The target is coactosin from Anaeramoeba flamelloides, possibly a single domain of the protein: MANVEDPAIEEAYNDVRDDNTESNWMACGYVGKTNDLEMIGTGSGGIDEMKSLFDATQVVYGYLRVIAGDEESKRPKFVFITWVGENCGVMRRARVSVHKADVKKVIKQFAIERMGTEESEFEYEDIMKEVRKVGGADYQGNW

The starting design is a minibinder of 71 residues: DREFLEEILEYLAARLMVLSALIFEAERRYRNPDVSEGERRRYEEREEILKERFLAVLDVYERIEKYLENQ

Co-folded model of the target and the binder:
């Protein structure tokens, strides 16, 4: 139902995954009143920079790279972000619940996902706490 | 007639908004790391049922919407 065919979206997703790029987040959003998605931002400033796009009238589908682990075993982890502004139109908000699946056909690999309607639901420390809980492939007691 | 169909669209939109909120709430609950495995499975099943119903209602909504746009 959502159109995620714009190649810029997949390119930005691949850039965020690529250790050789500075980009650590990308975000896409709807074109006008259509169900078409377009790139709305990329950057190297992490979740706080991505949050500058979080407006009450908008939906944002984001993808974020964070670095988790100890000083000796840092690893990239990826987070799928869904922002749903509370002042979006009824049908726009209603469709997000199923449009996420279409976005995930392009943004395929992530350790956790986080969805919210308030910026306080996307604090860096809260995201990192969840990442550490699920990303424990580096078991400290057994290496 | 057009006025009747627009009233139906309004009703369906309200139903879709309720279903979407229930889907979001089910997802928030099973994504909470503190819920038990049994509770997580219950909320996952609830989300799947709600999504199926959402999609069925949405199909009707979109058919009526397209009909009205072509009038």
């Amino acid at each position: 139902m959502a159109n995620v065919e714009d190649p810029a979206i997949e390119e930005a997703y691949n850039d965020v995954r690529d250790d050789n790029t500075e980009s650590n987040w990308m975000a896409c959003g709807y074109v006008g009143k259509t169900n078409d998605l377009e790139m709305i931002g990329t950057g190297s400033g992490g979740i706080d920079e991505m949050k500058s796009l979080f407006d009450a009238t908008q939906v944002v589908y984001g993808y974020l790279r964070v670095i988790a682990g100890d000083e000796e075993s840092k690893r990239p982890k990826f987070v799928f972000i869904t922002w749903v502004g509370e002042n979006c139109g009824v049908m726009r908000r209603a469709r997000v619940s199923v449009h996420k699946a279409d976005v995930k056909k392009v943004i395929k690999q992530f350790a956790i996902e986080r969805m919210g309607t308030e910026e306080s639901e996307f604090e860096y420390e809260d995201i990192m706490k969840e990442v550490r809980k699920v990303g424990g492939a580096d078991y400290q007691g057994n290496w | 007639d057009r006025e009747f169909l627009e009233e139906i669209l309004e009703y369906l939109a309200a139903r879709l908004m309720v279903l979407s909120a229930l889907i979001f709430e089910a997802e928030r609950r099973y994504r909470n790391p503190d819920v038990s495995e049994g509770e997580r499975r219950r909320y996952e099943e609830r989300e799947e049922i709600l999504k199926e119903r959402f999609l069925a209602v949405l199909d009707v909504y979109e058919r009526i919407e397209k009909y009205l746009e072509n009038q």

The site centers on a helical stretch of the target, where nonpolar Val90, Met91, Ala94 and Val98 lie among positively charged Arg93, Arg95 and Lys100. Beside it are a strand running from Ile112 to Gly116, the loop residue Thr117, and further helical surface that includes Glu121. The binder meets the site with two helices joined by a loop.

All structures and changes in binding described here come from computation, not from experiment. Each trial alters the baseline, the best design up to that point, and is compared with it.

## Trial 1: Positions 20 and 62

With Ser20Thr/Glu62Gln, computed binding goes down sharply. In the baseline, Ser20 on the binder's first helix lies against target Ala94 and hydrogen-bonds to its backbone, while Glu62 on the second helix forms a salt bridge with target Arg95. Threonine adds a methyl group in close quarters, and glutamine removes the charge. Either could be costly, but the variant cannot be placed reliably on the target, so its contacts are unknown.

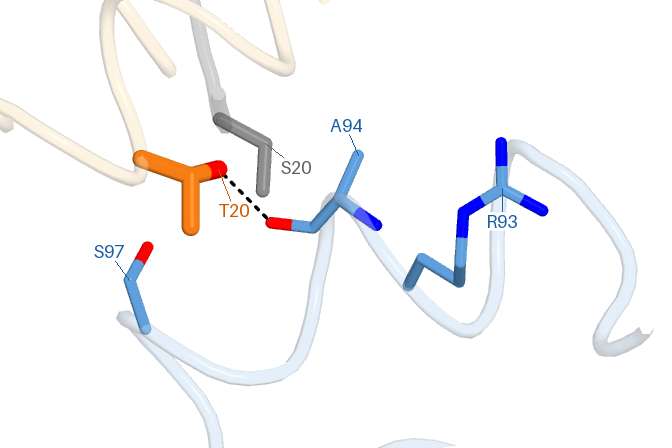
Ser20Thr near target Arg93, Ala94 and Ser97, with the old side chain in gray, the new one in orange and target residues in blue. The close-ups each come from a single predicted structure, whose polar contacts are dashed; the text follows the consensus of the predictions, so the two can differ.

## Trial 2: Position 17

Met17His makes the modelled interaction weaker. The methionine, on the first helix, rests against target Val90 and Arg93, whereas histidine only grazes Val90 and Ala94. A rigid, polar ring probably suits this spot less well than a flexible, nonpolar chain.

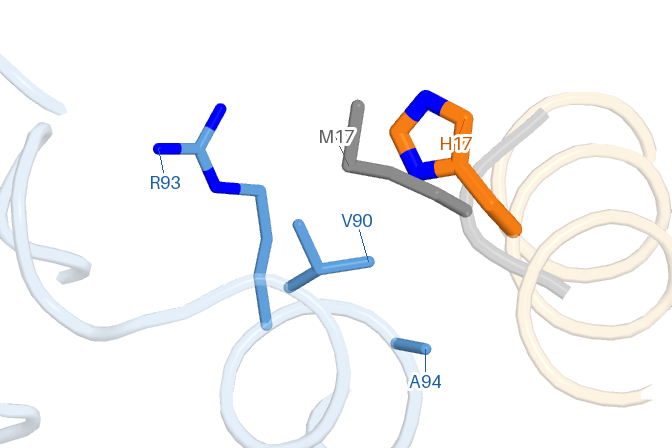
Met17His beside target Val90, Arg93 and Ala94.

## Trial 3: Positions 24 and 27

Predicted affinity falls steeply with Phe24Leu/Glu27Arg. Both residues belong to the first helix: Phe24 covers target Val96, Ser97 and Met115, and Glu27 pairs with target Lys100, although it also lies near the like-charged Glu113. No dependable binding geometry emerges for the variant. Leucine offers less surface than the ring, and arginine would face a positive lysine, but their effects cannot be separated.

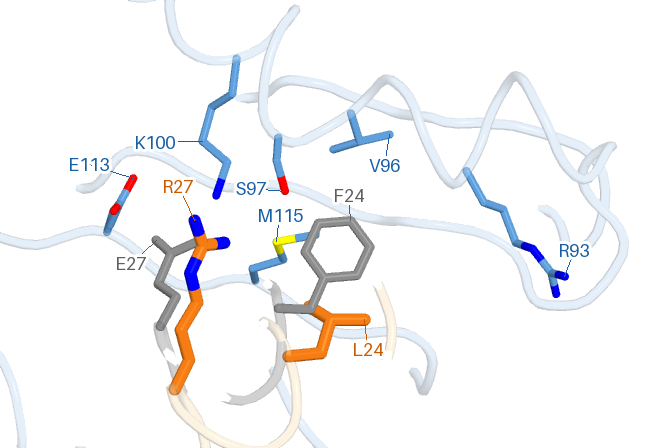
Phe24Leu/Glu27Arg with target Val96, Ser97, Lys100, Glu113 and Met115.

## Trial 4: Position 62

On its own, Glu62Ser sends computed binding down. Serine is short and neutral, so it cannot reproduce the glutamate's salt bridge with target Arg95. The variant's position on the target is uncertain, but the result suggests that a negative charge matters here, which may also account for part of the loss in trial 1.

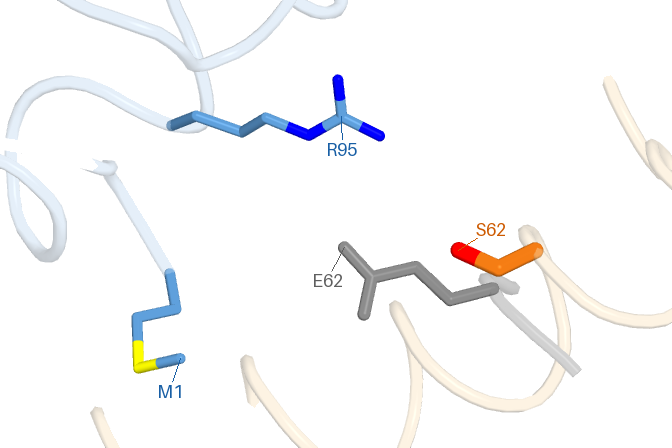
Glu62Ser with target Arg95 and Met1.

## Trial 5: Position 54

The modelled interaction gets much weaker with Phe54Tyr. From the second helix, Phe54 presses against target Ala94 and Val98, neither of which has a side chain able to hydrogen-bond. Tyrosine's added hydroxyl may crowd this patch or be buried without a partner. This remains an inference, since the variant has no trustworthy bound arrangement.

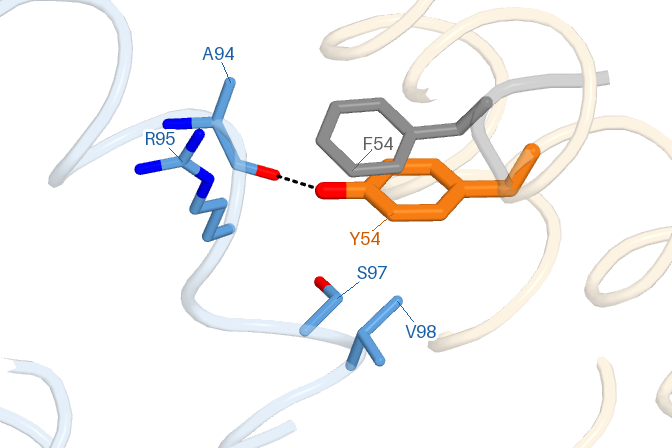
Phe54Tyr near target Ala94, Arg95, Ser97 and Val98.

## Trial 6: Positions 13 and 54

Under Ala13Glu/Phe54Val, predicted affinity rises. Ala13, on the first helix, only brushes target Val90 and Met91, while the longer glutamate lies properly against Met91. Val54 keeps the contact with target Val98 but gives up Ala94.

The first helix also settles differently. Binder Leu16 now reaches Ala94, and binder Ser20 and Phe24 meet target Arg93. Ser20 loses its backbone hydrogen bond, and binder Glu27 is no longer close to target Glu113. A smaller residue at 54 may allow this adjustment, though neither replacement is tested alone. Both enter the baseline.

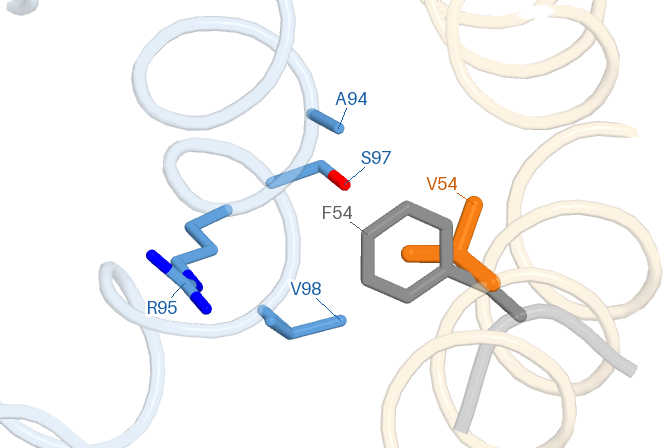
Phe54Val near target Ala94, Arg95, Ser97 and Val98.

## Trial 7: Positions 28 and 31

Arg28Asp/Arg31Ala lowers computed binding. Late in the first helix, Arg28 hydrogen-bonds to target Thr117 and forms a salt bridge with target Glu121. Arg31 lies along target Arg114, despite their shared charge, and hydrogen-bonds to the backbone of target Met115.

Asp28 makes no lasting contact, Ala31 only skims target Glu130, and binder Ser20 leaves target Arg93. Losing the polar links of these long side chains is the likely cause, with the share of each unresolved.

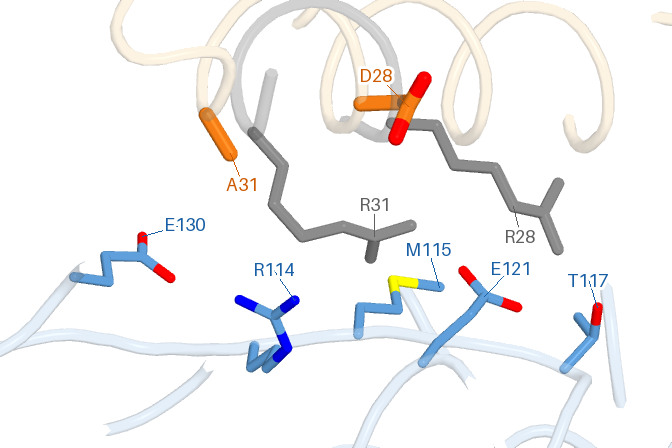
Arg28Asp/Arg31Ala with target Arg114, Met115, Thr117, Glu121 and Glu130.

## Trial 8: Positions 17 and 27

With Met17Leu/Glu27Leu, the modelled interaction weakens. Leu17 touches target Val90 just as methionine does. Leu27 finds target Met115 but cannot keep the salt bridge to target Lys100. Elsewhere, binder Phe24 gains target Thr117 and binder Ser20 loses target Arg93. The missing charge pair is the most plausible explanation, although a cost from Leu17 cannot be excluded.

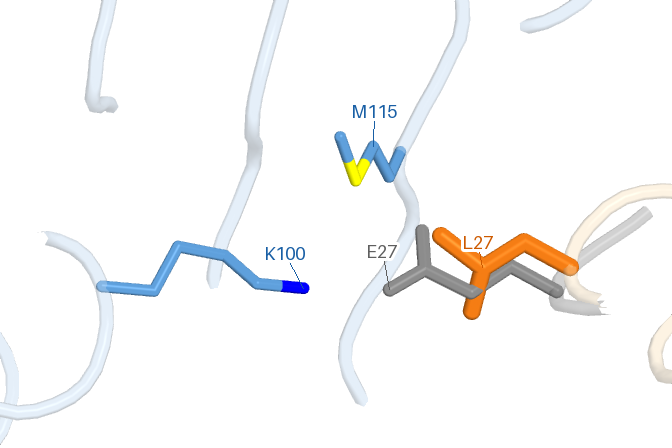
Glu27Leu between target Lys100 and Met115.

## Trial 9: Position 23

Predicted affinity falls with Ile23Arg. The isoleucine, on the first helix, sits against target Ser97, which arginine hardly reaches. Binder Val54 gains a contact with target Ala94, but binder Glu27 moves near the like-charged target Glu113. A compact nonpolar group seems to fit better here than a long cation that finds no acidic partner.

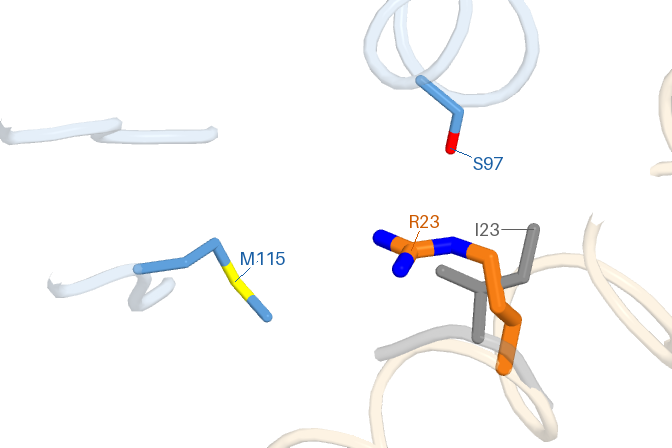
Ile23Arg near target Ser97 and Met115.

## Trial 10: Position 61

Tyr61Asp brings computed binding down. Both residues contact target Met91 from the second helix, so a change of partner does not explain the result. The nature of the contact may: an aromatic face complements methionine's sulfur and hydrocarbon, whereas a small carboxylate covers little and prefers water.

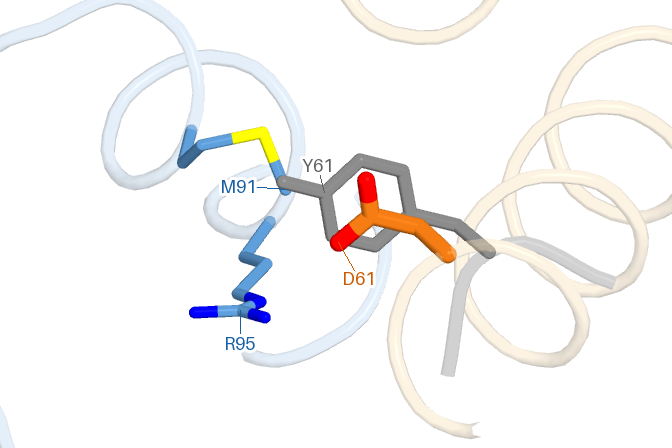
Tyr61Asp beside target Met91 and Arg95.

## Trial 11: Positions 30 and 44

Tyr30Phe/Glu44Phe leaves predicted affinity about the same. Tyr30, on the first helix, has only a glancing contact with target Glu113, and Phe30 instead rests against target Asn142. On the second helix, Glu44 grazes target Trp143, while Phe44 has no stable partner. These contacts appear peripheral, and neither replacement is kept.

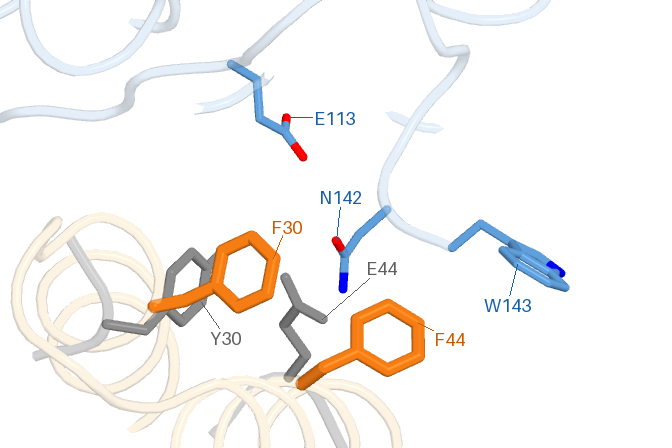
Tyr30Phe/Glu44Phe with target Glu113, Asn142 and Trp143.

## Trial 12: Positions 28 and 30

The modelled interaction gets weaker with Arg28Glu/Tyr30Phe. Glu28 loses the arginine's links to target Thr117 and Glu121, and this time Phe30 has no consistent contact either. A new salt bridge between binder Glu65 and target Arg95 does not make up the difference. Since Phe30 is part of a neutral pair in trial 11, suspicion falls on position 28.

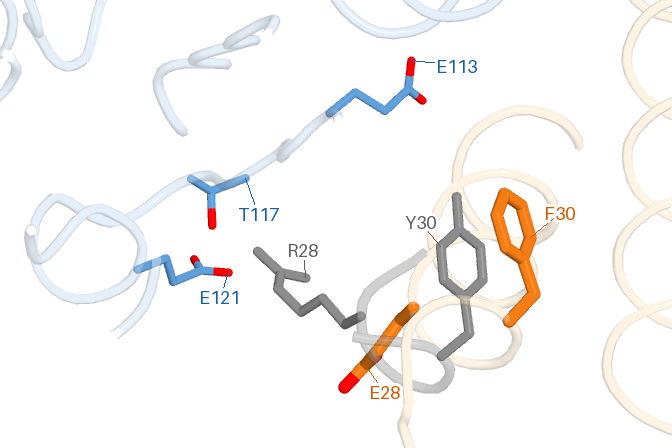
Arg28Glu/Tyr30Phe with target Glu113, Thr117 and Glu121.

## Trial 13: Position 28

With Arg28Glu alone, computed binding goes down. The hydrogen bond to target Thr117 and the salt bridge to target Glu121 both disappear, and nothing takes their place. This shows that the charge reversal is sufficient for a predicted loss. Together with trials 7 and 12, it suggests that Glu121 calls for a positive partner.

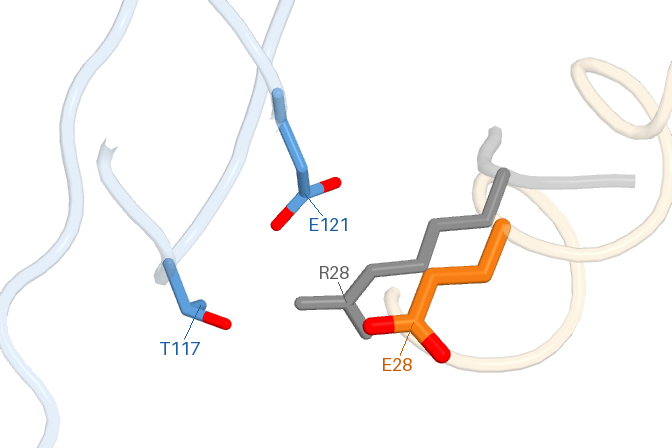
Arg28Glu opposite target Thr117 and Glu121.

## Trial 14: Position 30

Tyr30Leu makes the modelled interaction stronger. Tyrosine only brushes target Glu113, and leucine has no persistent target contact at all, so the contacts do not explain the gain. Leucine favors helices and might steady this end of the first helix, but that is conjecture. Leu30 joins the baseline.

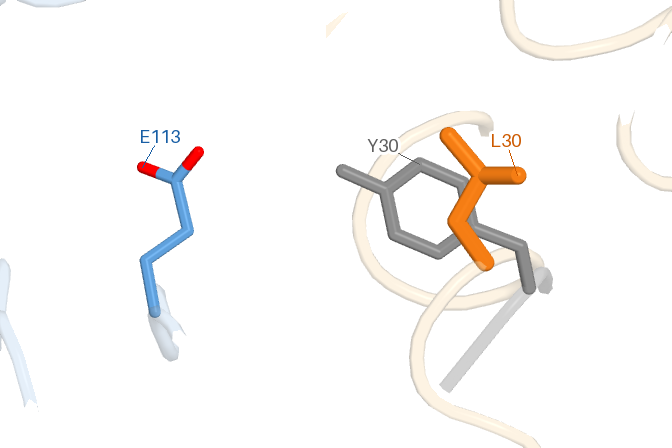
Tyr30Leu near target Glu113.

## Trial 15: Positions 33 and 62

Predicted affinity rises with Pro33Arg/Glu62Asp. In the binder's loop, Pro33 touches target Lys133 and hydrogen-bonds to it through the backbone. Arg33 gives up that bond but stretches across target Glu130, Lys133 and Val134, forming a salt bridge with Glu130. Asp62, though shorter than glutamate, preserves the salt bridge to target Arg95.

The gain comes even though binder Glu27 again approaches target Glu113. The arginine's broader reach is its likelier source, but the replacements are only tested together. Both are carried forward.

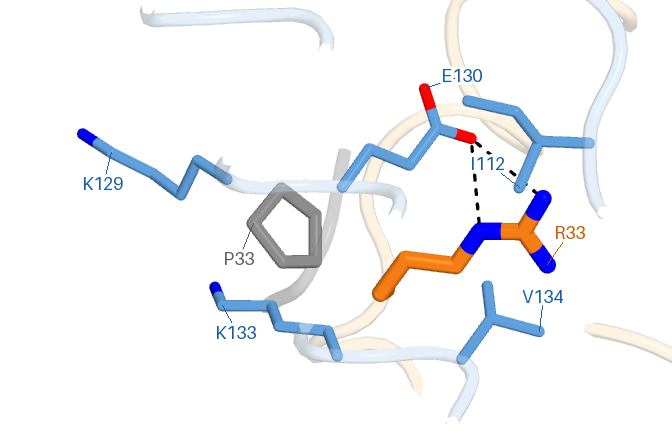
Pro33Arg with target Glu130, Lys133 and Val134.

## Trial 16: Positions 17 and 23

Computed binding holds roughly level with Met17Ala/Ile23Val. Ala17 still meets target Val90, and Val23 still meets target Ser97. Binder Ser20 gains target Ala94, binder Phe24 exchanges target Val84 and Thr117 for Ser97, and binder Arg28 loses its hydrogen bond to Thr117.

Smaller nonpolar residues thus appear acceptable at this pair of positions. The earlier losses with His17 and Arg23 may therefore reflect an ill-suited side chain more than a need for the original one. The baseline is unchanged.

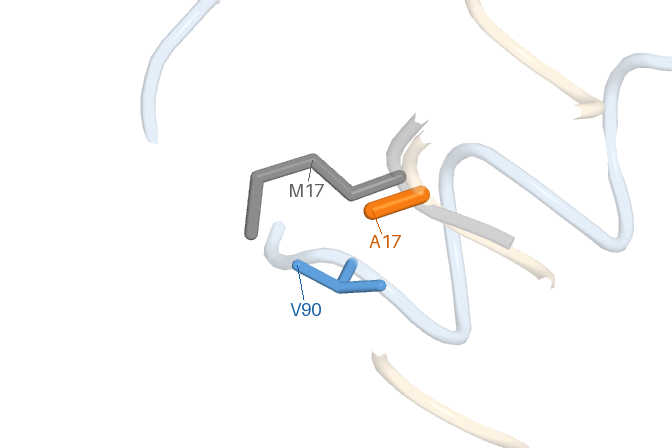
Met17Ala beside target Val90.

## Trial 17: Positions 6 and 44

Glu6Lys/Glu44Lys has no appreciable effect on the modelled interaction. Neither position, one on each helix, holds a steady contact with the target before or after. Binder Glu27 moves away from target Glu113, with no evident benefit. Unlike the charge reversal at position 28, these break no salt bridge to the target, which probably explains the indifference. They are not retained.

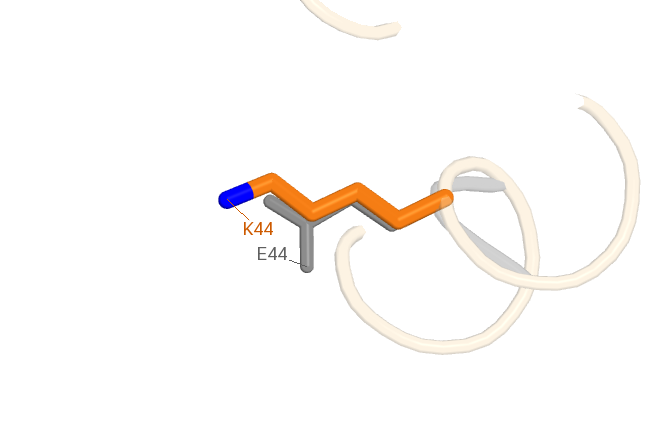
Glu44Lys, with no target residue near enough to be drawn.

## The resulting design

The best design is that of trial 15, carrying Ala13Glu/Tyr30Leu/Pro33Arg/Phe54Val/Glu62Asp. Its predicted affinity is far higher than that of the starting design, and its interface is modelled with confidence.

Its sequence is: DREFLEEILEYLEARLMVLSALIFEAERRLRNRDVSEGERRRYEEREEILKERVLAVLDVYDRIEKYLENQ

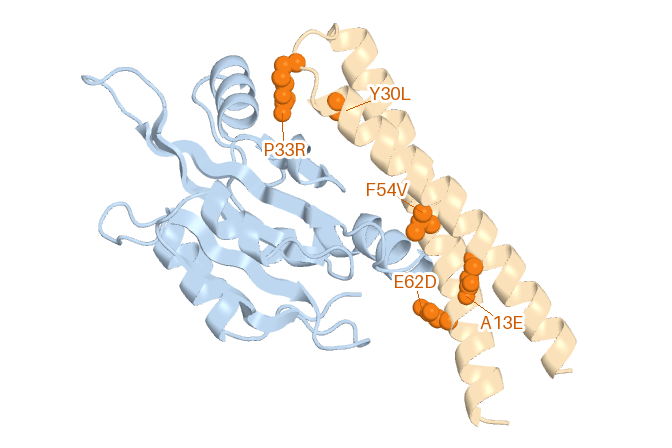
The final complex, with the target in pale blue, the binder in pale orange and the side chains that differ from the start as orange spheres.

## What the target asks of a binder

The predictions favor close, mostly nonpolar contact along the target's central helix. Binder Tyr61, Leu16 and Glu13 gather around target Met91, binder Val54 and Leu55 cover target Val98, and binder Phe24 spans target Val84, Arg93, Met115 and Thr117. An aromatic ring is preferred to aspartate at 61, and the ring at 24 is worth keeping, although it is never replaced alone. Binder positions 17 and 23, facing target Val90 and Ser97, tolerate smaller nonpolar residues.

Around this core, the predictions favor matched charges: an acid at binder position 62 for target Arg95, glutamate at 27 for Lys100, arginine at 28 for Glu121, and arginine at 33 for Glu130. The evidence is most direct at 28 and 62, where single replacements lower computed binding. In the final model, binder Arg31 also pairs with target Glu121, and binder Asp34 with target Lys133. Leucine is favored over tyrosine at 30, for reasons the contacts do not reveal.

The predictions argue against removing or reversing the charges in these pairs, and against histidine at 17, arginine at 23, tyrosine at 54 and aspartate at 61, where each brings a polar group to a place served by close packing.